Researcher: The target is an endonuclease from Candidatus Moranbacteria, or possibly one domain of it. The site spans strands, helices and loops, and the binder is an antibody Fv.

Target: MITVYALYDRISEQIYVGMTNDLERRISEHKRGQSFYTKRFKDFHLIYSEEFANYVDGRKKEKSLKNASGKEFLRGLIKQAGVV

Starting design: VH: QVQLQQSDAELVKPGASVKISCKASGYVFIFYMMHWVKQKPEQGLEWIGYILPANGNTKYNEKFKGKATLTADKSSSTAYMQLNSLTSEDSAVYFCKMFLSKYWGQGTTLTVSS VL: DIVMTQSQKFMSTSLGNRVSVTCKASQNVGSRLAWFQQKPGQSPKTLIYSASNRYSGVPDRFTGSGSGTDFTLTINNVQSEDLAEYFCQQSNYSPRTFGGGTKLEIK

Computed backbone of the complex, before any changes:
Amino acid sequence: MITVYALYDRISEQIYVGMTNDLERRISEHKRGQSFYTKRFKDFHLIYSEEFANYVDGRKKEKSLKNASGKEFLRGLIKQAGVV
Amino acid sequence: QVQLQQSDAELVKPGASVKISCKASGYVFIFYMMHWVKQKPEQGLEWIGYILPANGNTKYNEKFKGKATLTADKSSSTAYMQLNSLTSEDSAVYFCKMFLSKYWGQGTTLTVSS
Amino acid sequence: DIVMTQSQKFMSTSLGNRVSVTCKASQNVGSRLAWFQQKPGQSPKTLIYSASNRYSGVPDRFTGSGSGTDFTLTINNVQSEDLAEYFCQQSNYSPRTFGGGTKLEIK
């Protein structure tokens, strides 16, 4: 099982899109500052999560969320969730 | 301190619906998935599904699709599970559980009896 | 669905002893395995995630090991408060599935 997820940092207002085979472990690593891209995130939140049966489908979704239209979609979820 | 406070035990008749609540405190509710688990003494534990309150995204065990509906109210920090078309097979203790936490709710006992 | 087998339903031990609770998956689940403790009359509490990682506040006498299909929860220096039922759960395949449980009795 592959999980595609997105984090939003309220302080930097940055979005991180990631893919993992173990969401619990990966989020714990982010919280401990053990991820290069998110170690500067001071107030981050899980705003998206989707599970896939295989790597290929997960990778396709990850790439789609990292492009401009994908980030616009994620910005819409952030607004709807009330985190801004 | 994280707390998950579930609604009181329910005694209901077959065919009814019930809505079990799980009120969260001690953390930012909308940023953690809430899982639901069914426990029967002889059949053990079954995973029902989860909801991510931030965007309402859900994942269900196929066995519970159509039986269970997961929702969340961000303003009250409360997750809900509605169980429809109740039968005796639905009699169990139901738990909510916060993602990435050791803490579970105290459980809600559902008894479906004619 | 992935079947999680805990072959021993009951175990007895004495204070201070070391016990091992085993869990076998019907397919390779990698390290996507958690261990739960449920004391009599209480809700479960998660001890271990990702096969070997303890949650904060879980005593270090609880150790998770294994990967793939064979997993072990080891309890060193068993204490009276460890009287409980222990469950494994895999989360590598949907749906997430639990083992049948192992009841630890302390004599």
């Amino acid at each position: 099982m592959i999980t595609v997820y997105a984090l939003y940092d309220r302080i930097s207002e940055q979005i991180y899109v990631g893919m993992t085979n173990d969401l619990e472990r990966r989020i714990s690593e982010h919280k401990r500052g053990q991820s290069f891209y998110t170690k500067r995130f001071k107030d981050f939140h899980l705003i998206y999560s989707e599970e896939f049966a295989n790597y290929v489908d997960g990778r396709k979704k990850e790439k789609s969320l990292k492009n401009a239209s994908g980030k616009e979609f994620l910005r819409g979820l952030i607004k709807q969730a009330g985190v801004v | 301190q994280v707390q998950l406070q579930q609604s009181d035990a329910e005694l209901v008749k077959p065919g009814a619906s019930v809505k079990i609540s799980c009120k969260a405190s001690g953390y930012v509710f909308i940023f953690y998935m809430m899982h639901w688990v069914k426990q029967k003494p002889e059949q053990g534990l079954e995973w029902i599904g989860y909801i991510l309150p931030a965007n309402g995204n859900t994942k269900y065990n196929e066995k519970f699709k159509g039986k269970a509906t997961l929702t969340a109210d961000k303003s009250s920090s409360t997750a809900y599970m509605q169980l429809n078309s109740l039968t005796s097979e639905d009699s169990a203790v139901y738990f909510c559980k916060m993602f990435l936490s050791k803490y579970w709710g105290q459980g809600t006992t559902l008894t479906v009896s004619s | 669905d992935i079947v999680m087998t805990q072959s021993q339903k009951f175990m007895s031990t004495s204070l201070g002893n070391r016990v091992s609770v085993t869990c076998k998956a019907s397919q390779n689940v990698g390290s996507r395995l958690a261990w739960f403790q449920q004391k009599p009359g209480q809700s479960p509490k998660t001890l271990i995630y990702s096969a070997s990682n303890r949650y904060s506040g879980v005593p270090d006498r609880f150790t998770g090991s294994g990967s793939g299909t064979d997993f072990t929860l080891t309890i060193n220096n068993v204490q009276s408060e460890d009287l409980a039922e222990y469950f494994c759960q895999q989360s590598n395949y949907s749906p997430r599935t639990f083992g049948g449980g192992t009841k630890l009795e302390i004599k």

Modeller: Every structure and binding effect here comes from computation, not measurement. Numbering is sequential along each chain rather than by an antibody scheme. Binder residues carry VH or VL; the others are the target's.

Researcher: What does VH M33Q do in CDR-H1?

Modeller: The methionine only grazes Leu23 and Ser49. With glutamine, predicted affinity is higher, making this the running best. The amide hydrogen-bonds to Ser49, so a polar side chain probably suits this spot, though neighboring contacts also rearrange.

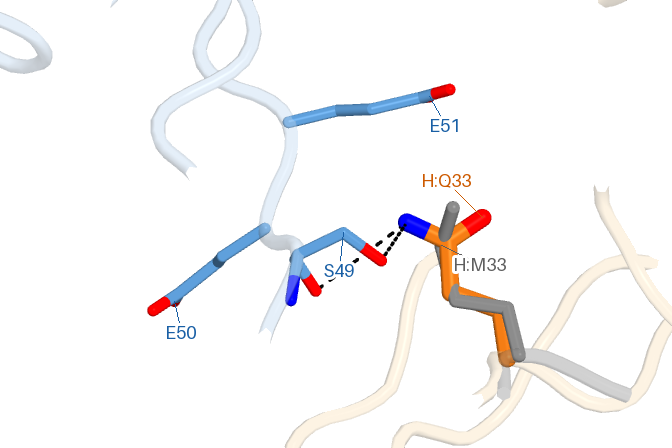
VH M33Q, old binder overlaid on the new pose, with the old side chain gray, the new orange, and target Ser49, Glu50 and Glu51 blue. Throughout, dashed lines are the polar contacts of just the one model drawn; the description keeps to bonds found in a majority of the models.

Researcher: And VH L100V with VL R32N?

Modeller: The CDR-H3 leucine rests against Leu23 and Glu24, while the CDR-L1 arginine forms salt bridges with Asp22 and Glu24. Computed binding goes down, so neither stays. The pose shifts: valine meets Glu24 and Ile27, and asparagine contacts Asp22 and the Asn21 backbone. Lost Leu23 packing or lost charge pairing could contribute.

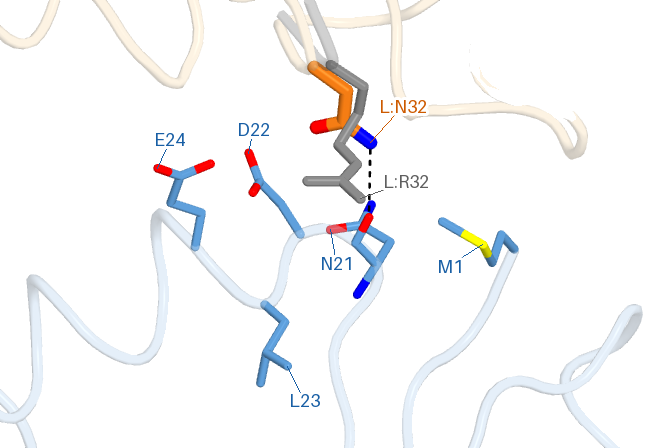
VL R32N near target Asn21, Asp22 and Glu24.

Researcher: What about VH I30A and F31N?

Modeller: These CDR-H1 residues together cover Leu46, Ile47, Leu77, Gln80, Ala81 and Val83. The variant is far less likely to bind, by the model, and is dropped. No reliable pose emerges. Smaller or more polar side chains presumably cover this largely hydrophobic patch poorly.

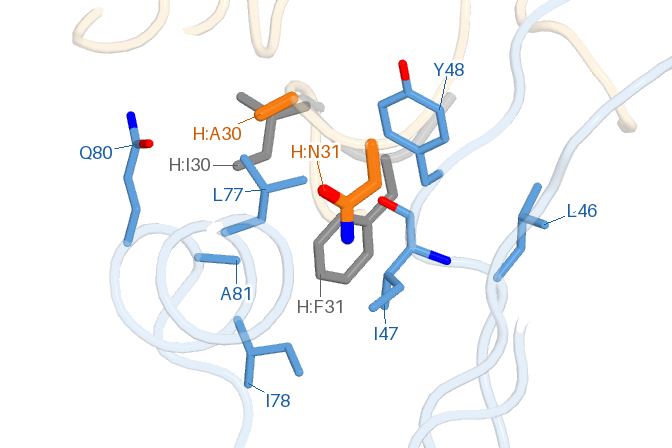
VH I30A and F31N, overlaid on the earlier pose, near target Leu46, Ile47, Leu77 and Ala81.

Researcher: How do VH F99Q and VL Y49Q fare?

Modeller: The CDR-H3 phenylalanine touches Leu23, and the framework tyrosine touches Glu24. The modelled interface improves, and both substitutions carry forward. VH Gln99 hydrogen-bonds to Ser49, while VL Gln49 still lies against Glu24. Another polar partner for Ser49 may help, but this trial cannot separate the two changes.

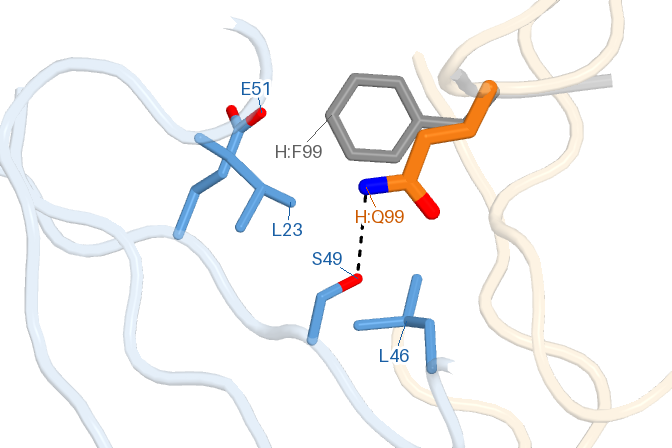
VH F99Q near target Leu23, Leu46 and Ser49.

Researcher: What happens with VH F31L and Y50G?

Modeller: The phenylalanine sits against Leu46, Ile47, Leu77 and Ala81. The CDR-H2 tyrosine lies along Glu51 and hydrogen-bonds to its backbone. Predicted affinity is much lower, so the running best stands. The binder's placement becomes uncertain, perhaps because removing both rings leaves too little surface to seat it.

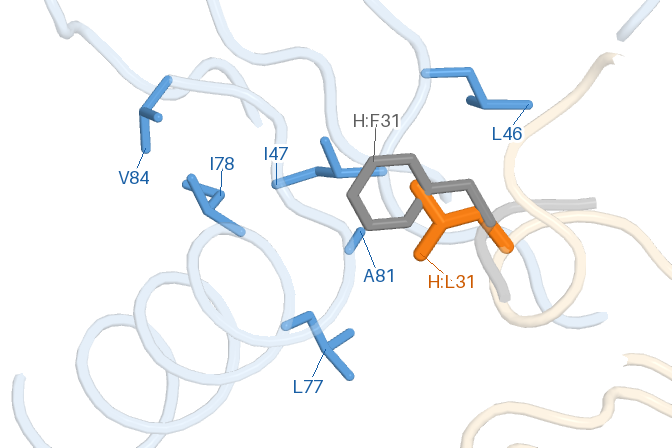
VH F31L beside target Leu46, Ile47, Leu77 and Ala81.

Researcher: And VH L100D paired with VL R32N?

Modeller: The leucine contacts Leu23 and Glu24; the arginine here meets Asp22 and the Asn21 backbone. The pair is computed to be strongly unfavorable and is discarded. There is no dependable pose to inspect, but adding a carboxylate near Glu24 while removing a positive charge plausibly causes repulsion.

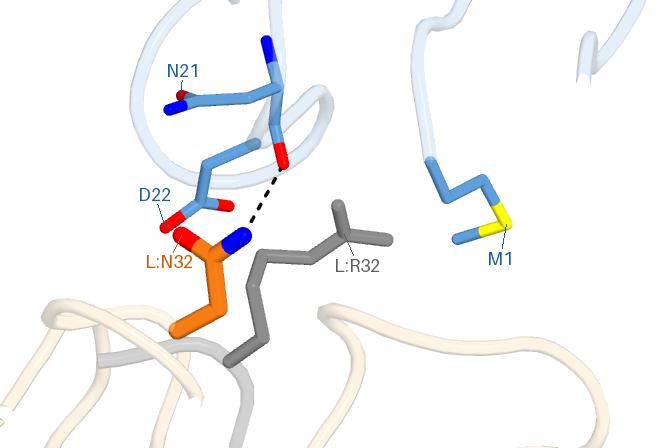
VL R32N beside target Met1, Asn21 and Asp22.

Researcher: What comes of VH N55F with VL R96K?

Modeller: The CDR-H2 asparagine hydrogen-bonds to Tyr48 and touches Phe73, and the CDR-L3 arginine pairs with Glu51. Computed binding goes down sharply, and neither is kept. Phenylalanine nestles against Tyr48, Phe73 and Leu77 without the hydrogen bond, while lysine finds no lasting partner. Other hydrogen bonds to Glu50 and Glu51 vanish too. Added packing apparently cannot replace these polar contacts.

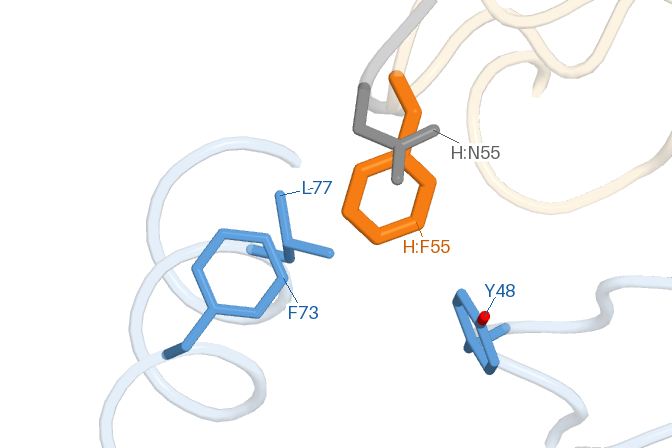
VH N55F with target Tyr48, Phe73 and Leu77.

Researcher: How about VH N55W and L100K?

Modeller: The asparagine again meets Tyr48 and Phe73, and the leucine Leu23 and Glu24. The modelled interface deteriorates greatly, leaving the running best unchanged. The binder moves, taking tryptophan to Tyr8, Arg10, His45, Ile47 and Ala81, and lysine to Glu51. VH Phe31 loses Leu77 and Ala81. The original pose may not accommodate the bulk, the charge, or both.

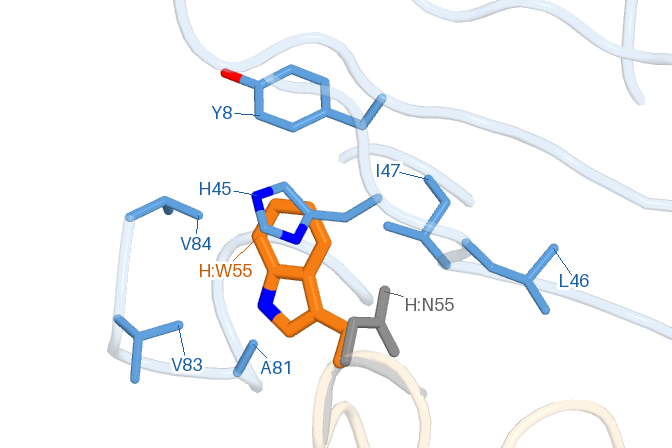
VH N55W, old binder overlaid on the new pose, near target Tyr8, His45, Ile47 and Ala81.

Researcher: What do VH A54D and VL Y55F do?

Modeller: The CDR-H2 alanine touches Leu77, and the CDR-L2 tyrosine just brushes Glu24. Predicted affinity is far lower, so both are set aside. Aspartate stays against Leu77, phenylalanine has no stable contact, and VH Gln33 loses its bond to Ser49. A charge against leucine may be costly, since it sheds water without gaining a partner.

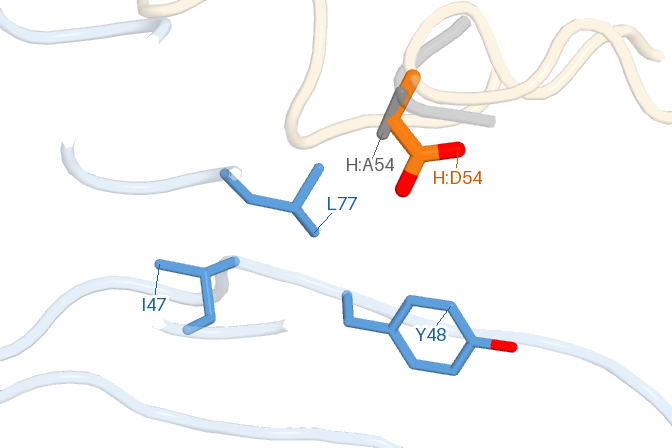
VH A54D near target Ile47, Tyr48 and Leu77.

Researcher: And VH Q33R with Q99H?

Modeller: Both glutamines hydrogen-bond to Ser49. Replacing them is computed to be highly unfavorable, so they stay. Arginine still bonds to Ser49 and adds a salt bridge to Glu51, while histidine bonds to Glu24 instead. Elsewhere, contacts with Leu46, Tyr48 and the Glu51 backbone are lost, suggesting that the new pairings disturb the fit along the strand.

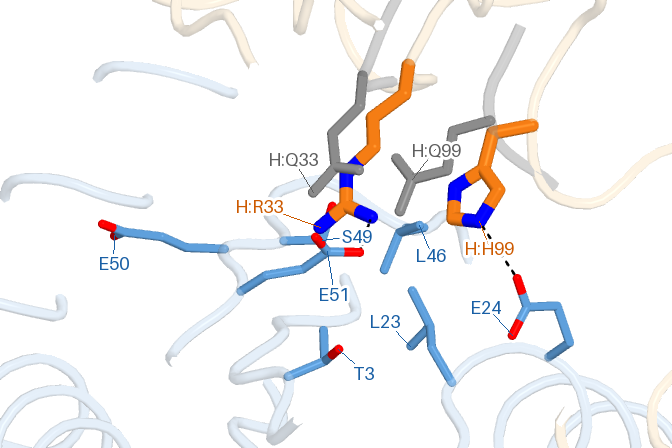
VH Q33R and Q99H with target Glu24, Ser49 and Glu51.

Researcher: What about VH L52Q with VL Y55R?

Modeller: The CDR-H2 leucine leans on Tyr48, and the tyrosine hardly reaches Glu24. Computed binding goes up, giving a new running best. Glutamine keeps the Tyr48 contact and hydrogen-bonds to the Ser49 backbone, while arginine forms a salt bridge with Glu24. Either could help, as could added packing nearby on Tyr48 and Leu77.

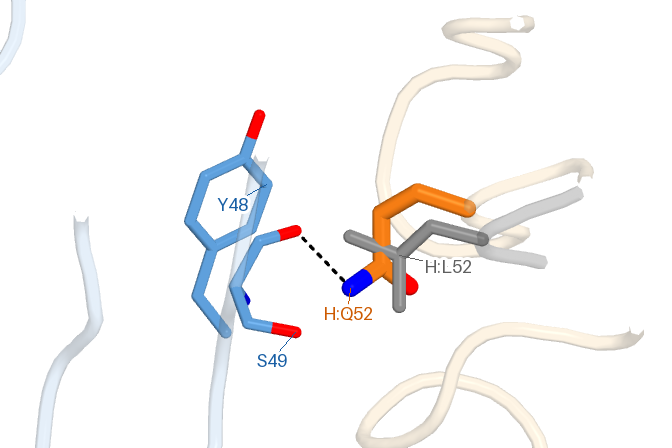
VH L52Q beside target Tyr48 and Ser49.

Researcher: How do VH A54P and VL R32Q compare?

Modeller: The alanine now touches Tyr48 and Leu77; the arginine pairs with Asp22 and bonds to the Asn21 backbone. Predicted affinity is lower, and the pair is dropped. Proline retains only Leu77, and glutamine keeps both partners but not the salt bridge. VH Gln52 and VH Asn55 also lose Tyr48, so proline may be distorting CDR-H2.

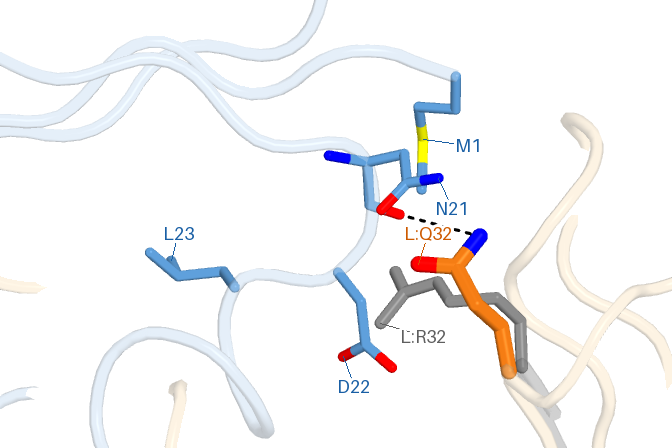
VL R32Q near target Asn21 and Asp22.

Researcher: What happens with VH F31L and L100Y?

Modeller: The phenylalanine covers the hydrophobic patch around Ile47 and Leu77, and the leucine meets Leu23 and Glu24. By the model, this variant is much less likely to bind, and it is not kept. With no trustworthy pose, contacts cannot explain why, though shape may matter as well as hydrophobicity.

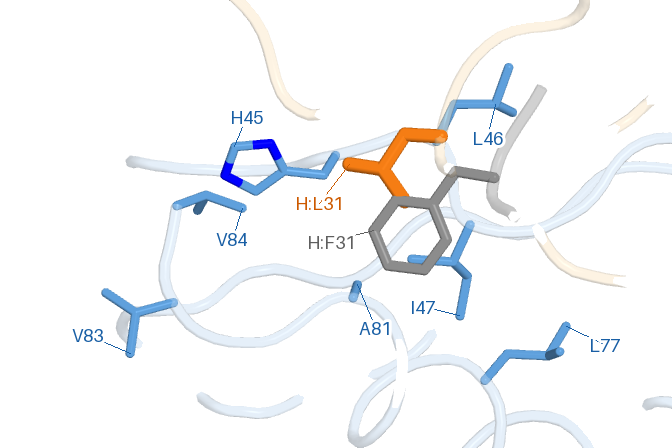
VH F31L with target Leu46, Ile47, Leu77 and Val83.

Researcher: And VH A54G with N55D?

Modeller: The alanine contacts Tyr48 and Leu77; the asparagine touches Tyr48 and Phe73, hydrogen-bonding to the former. The modelled interface improves, and both join the running best. Glycine only skims Leu77 and Gln80. Aspartate preserves the asparagine's contacts, although it sits near the like-charged Glu50, and VH Gln52 loses its bond to Ser49. A new salt bridge from VH Lys59 to Glu50 may compensate, or glycine may let the loop settle.

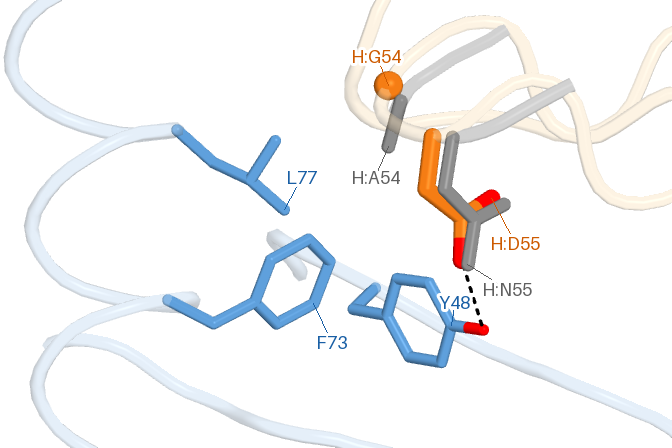
VH A54G and N55D near target Tyr48, Phe73 and Leu77.

Researcher: What comes of VL S50N and R96Y?

Modeller: The CDR-L2 serine hydrogen-bonds to Asp22, and the arginine pairs with Glu51. Computed binding goes down steeply, so the running best holds. The variant cannot be placed reliably. Losing the Glu51 salt bridge is a plausible cause, as with lysine earlier, but neither trial isolates it.

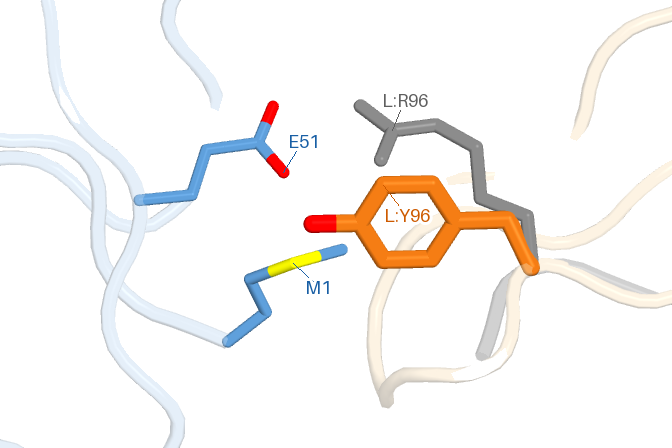
VL R96Y, overlaid on the earlier pose, with target Met1 and Glu51.

Researcher: How about VL R32N with R55Y?

Modeller: These arginines form salt bridges with Asp22 and Glu24, respectively. Predicted affinity is about the same, and the running best is retained. Asparagine keeps the Asn21 backbone bond and Asp22 contact, while tyrosine hydrogen-bonds to Glu24. Neutral polar contacts therefore seem adequate here.

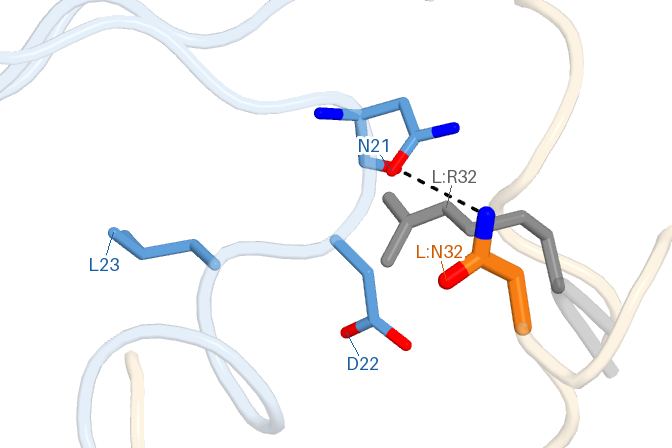
VL R32N with target Asn21, Asp22 and Leu23.

Researcher: Which design is best overall?

Modeller: The one carrying VH M33Q, L52Q, A54G, N55D and F99Q, with VL Y49Q and Y55R. Its predicted affinity is far higher than the starting design's, and its interface is modelled with confidence.

Final design: VH: QVQLQQSDAELVKPGASVKISCKASGYVFIFYQMHWVKQKPEQGLEWIGYIQPGDGNTKYNEKFKGKATLTADKSSSTAYMQLNSLTSEDSAVYFCKMQLSKYWGQGTTLTVSS VL: DIVMTQSQKFMSTSLGNRVSVTCKASQNVGSRLAWFQQKPGQSPKTLIQSASNRRSGVPDRFTGSGSGTDFTLTINNVQSEDLAEYFCQQSNYSPRTFGGGTKLEIK

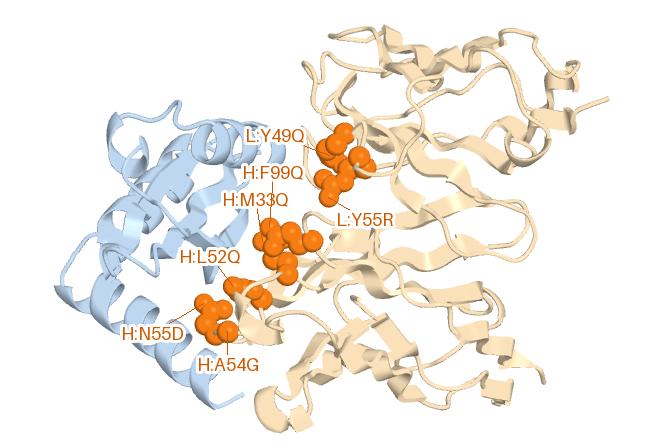
The final complex, target pale blue and binder pale orange, with side chains that differ from the start as orange spheres.

Researcher: What does this target want from a binder?

Modeller: The predictions favor hydrophobic side chains at VH Ile30 and Phe31 over the patch around Leu77, and VH Leu100 against Leu23. Along the strand they favor hydrogen bonding: VH Gln33 and VH Gln99 to Ser49, a small polar residue at VH position 55 to Tyr48, and VH Tyr50 to the Glu51 backbone. VL Arg96 and VH Lys59 pair with Glu51 and Glu50, whereas VL positions 32 and 55 appear to accept either arginine or a suitable neutral hydrogen-bonding residue.

They disfavor variants that shrink VH Phe31, replace VH Leu100 or VL Arg96, put aromatics at VH position 55, or put aspartate or proline at VH position 54. Only VH M33Q is assessed alone, so the other preferences are inferences from paired substitutions and modelled contacts.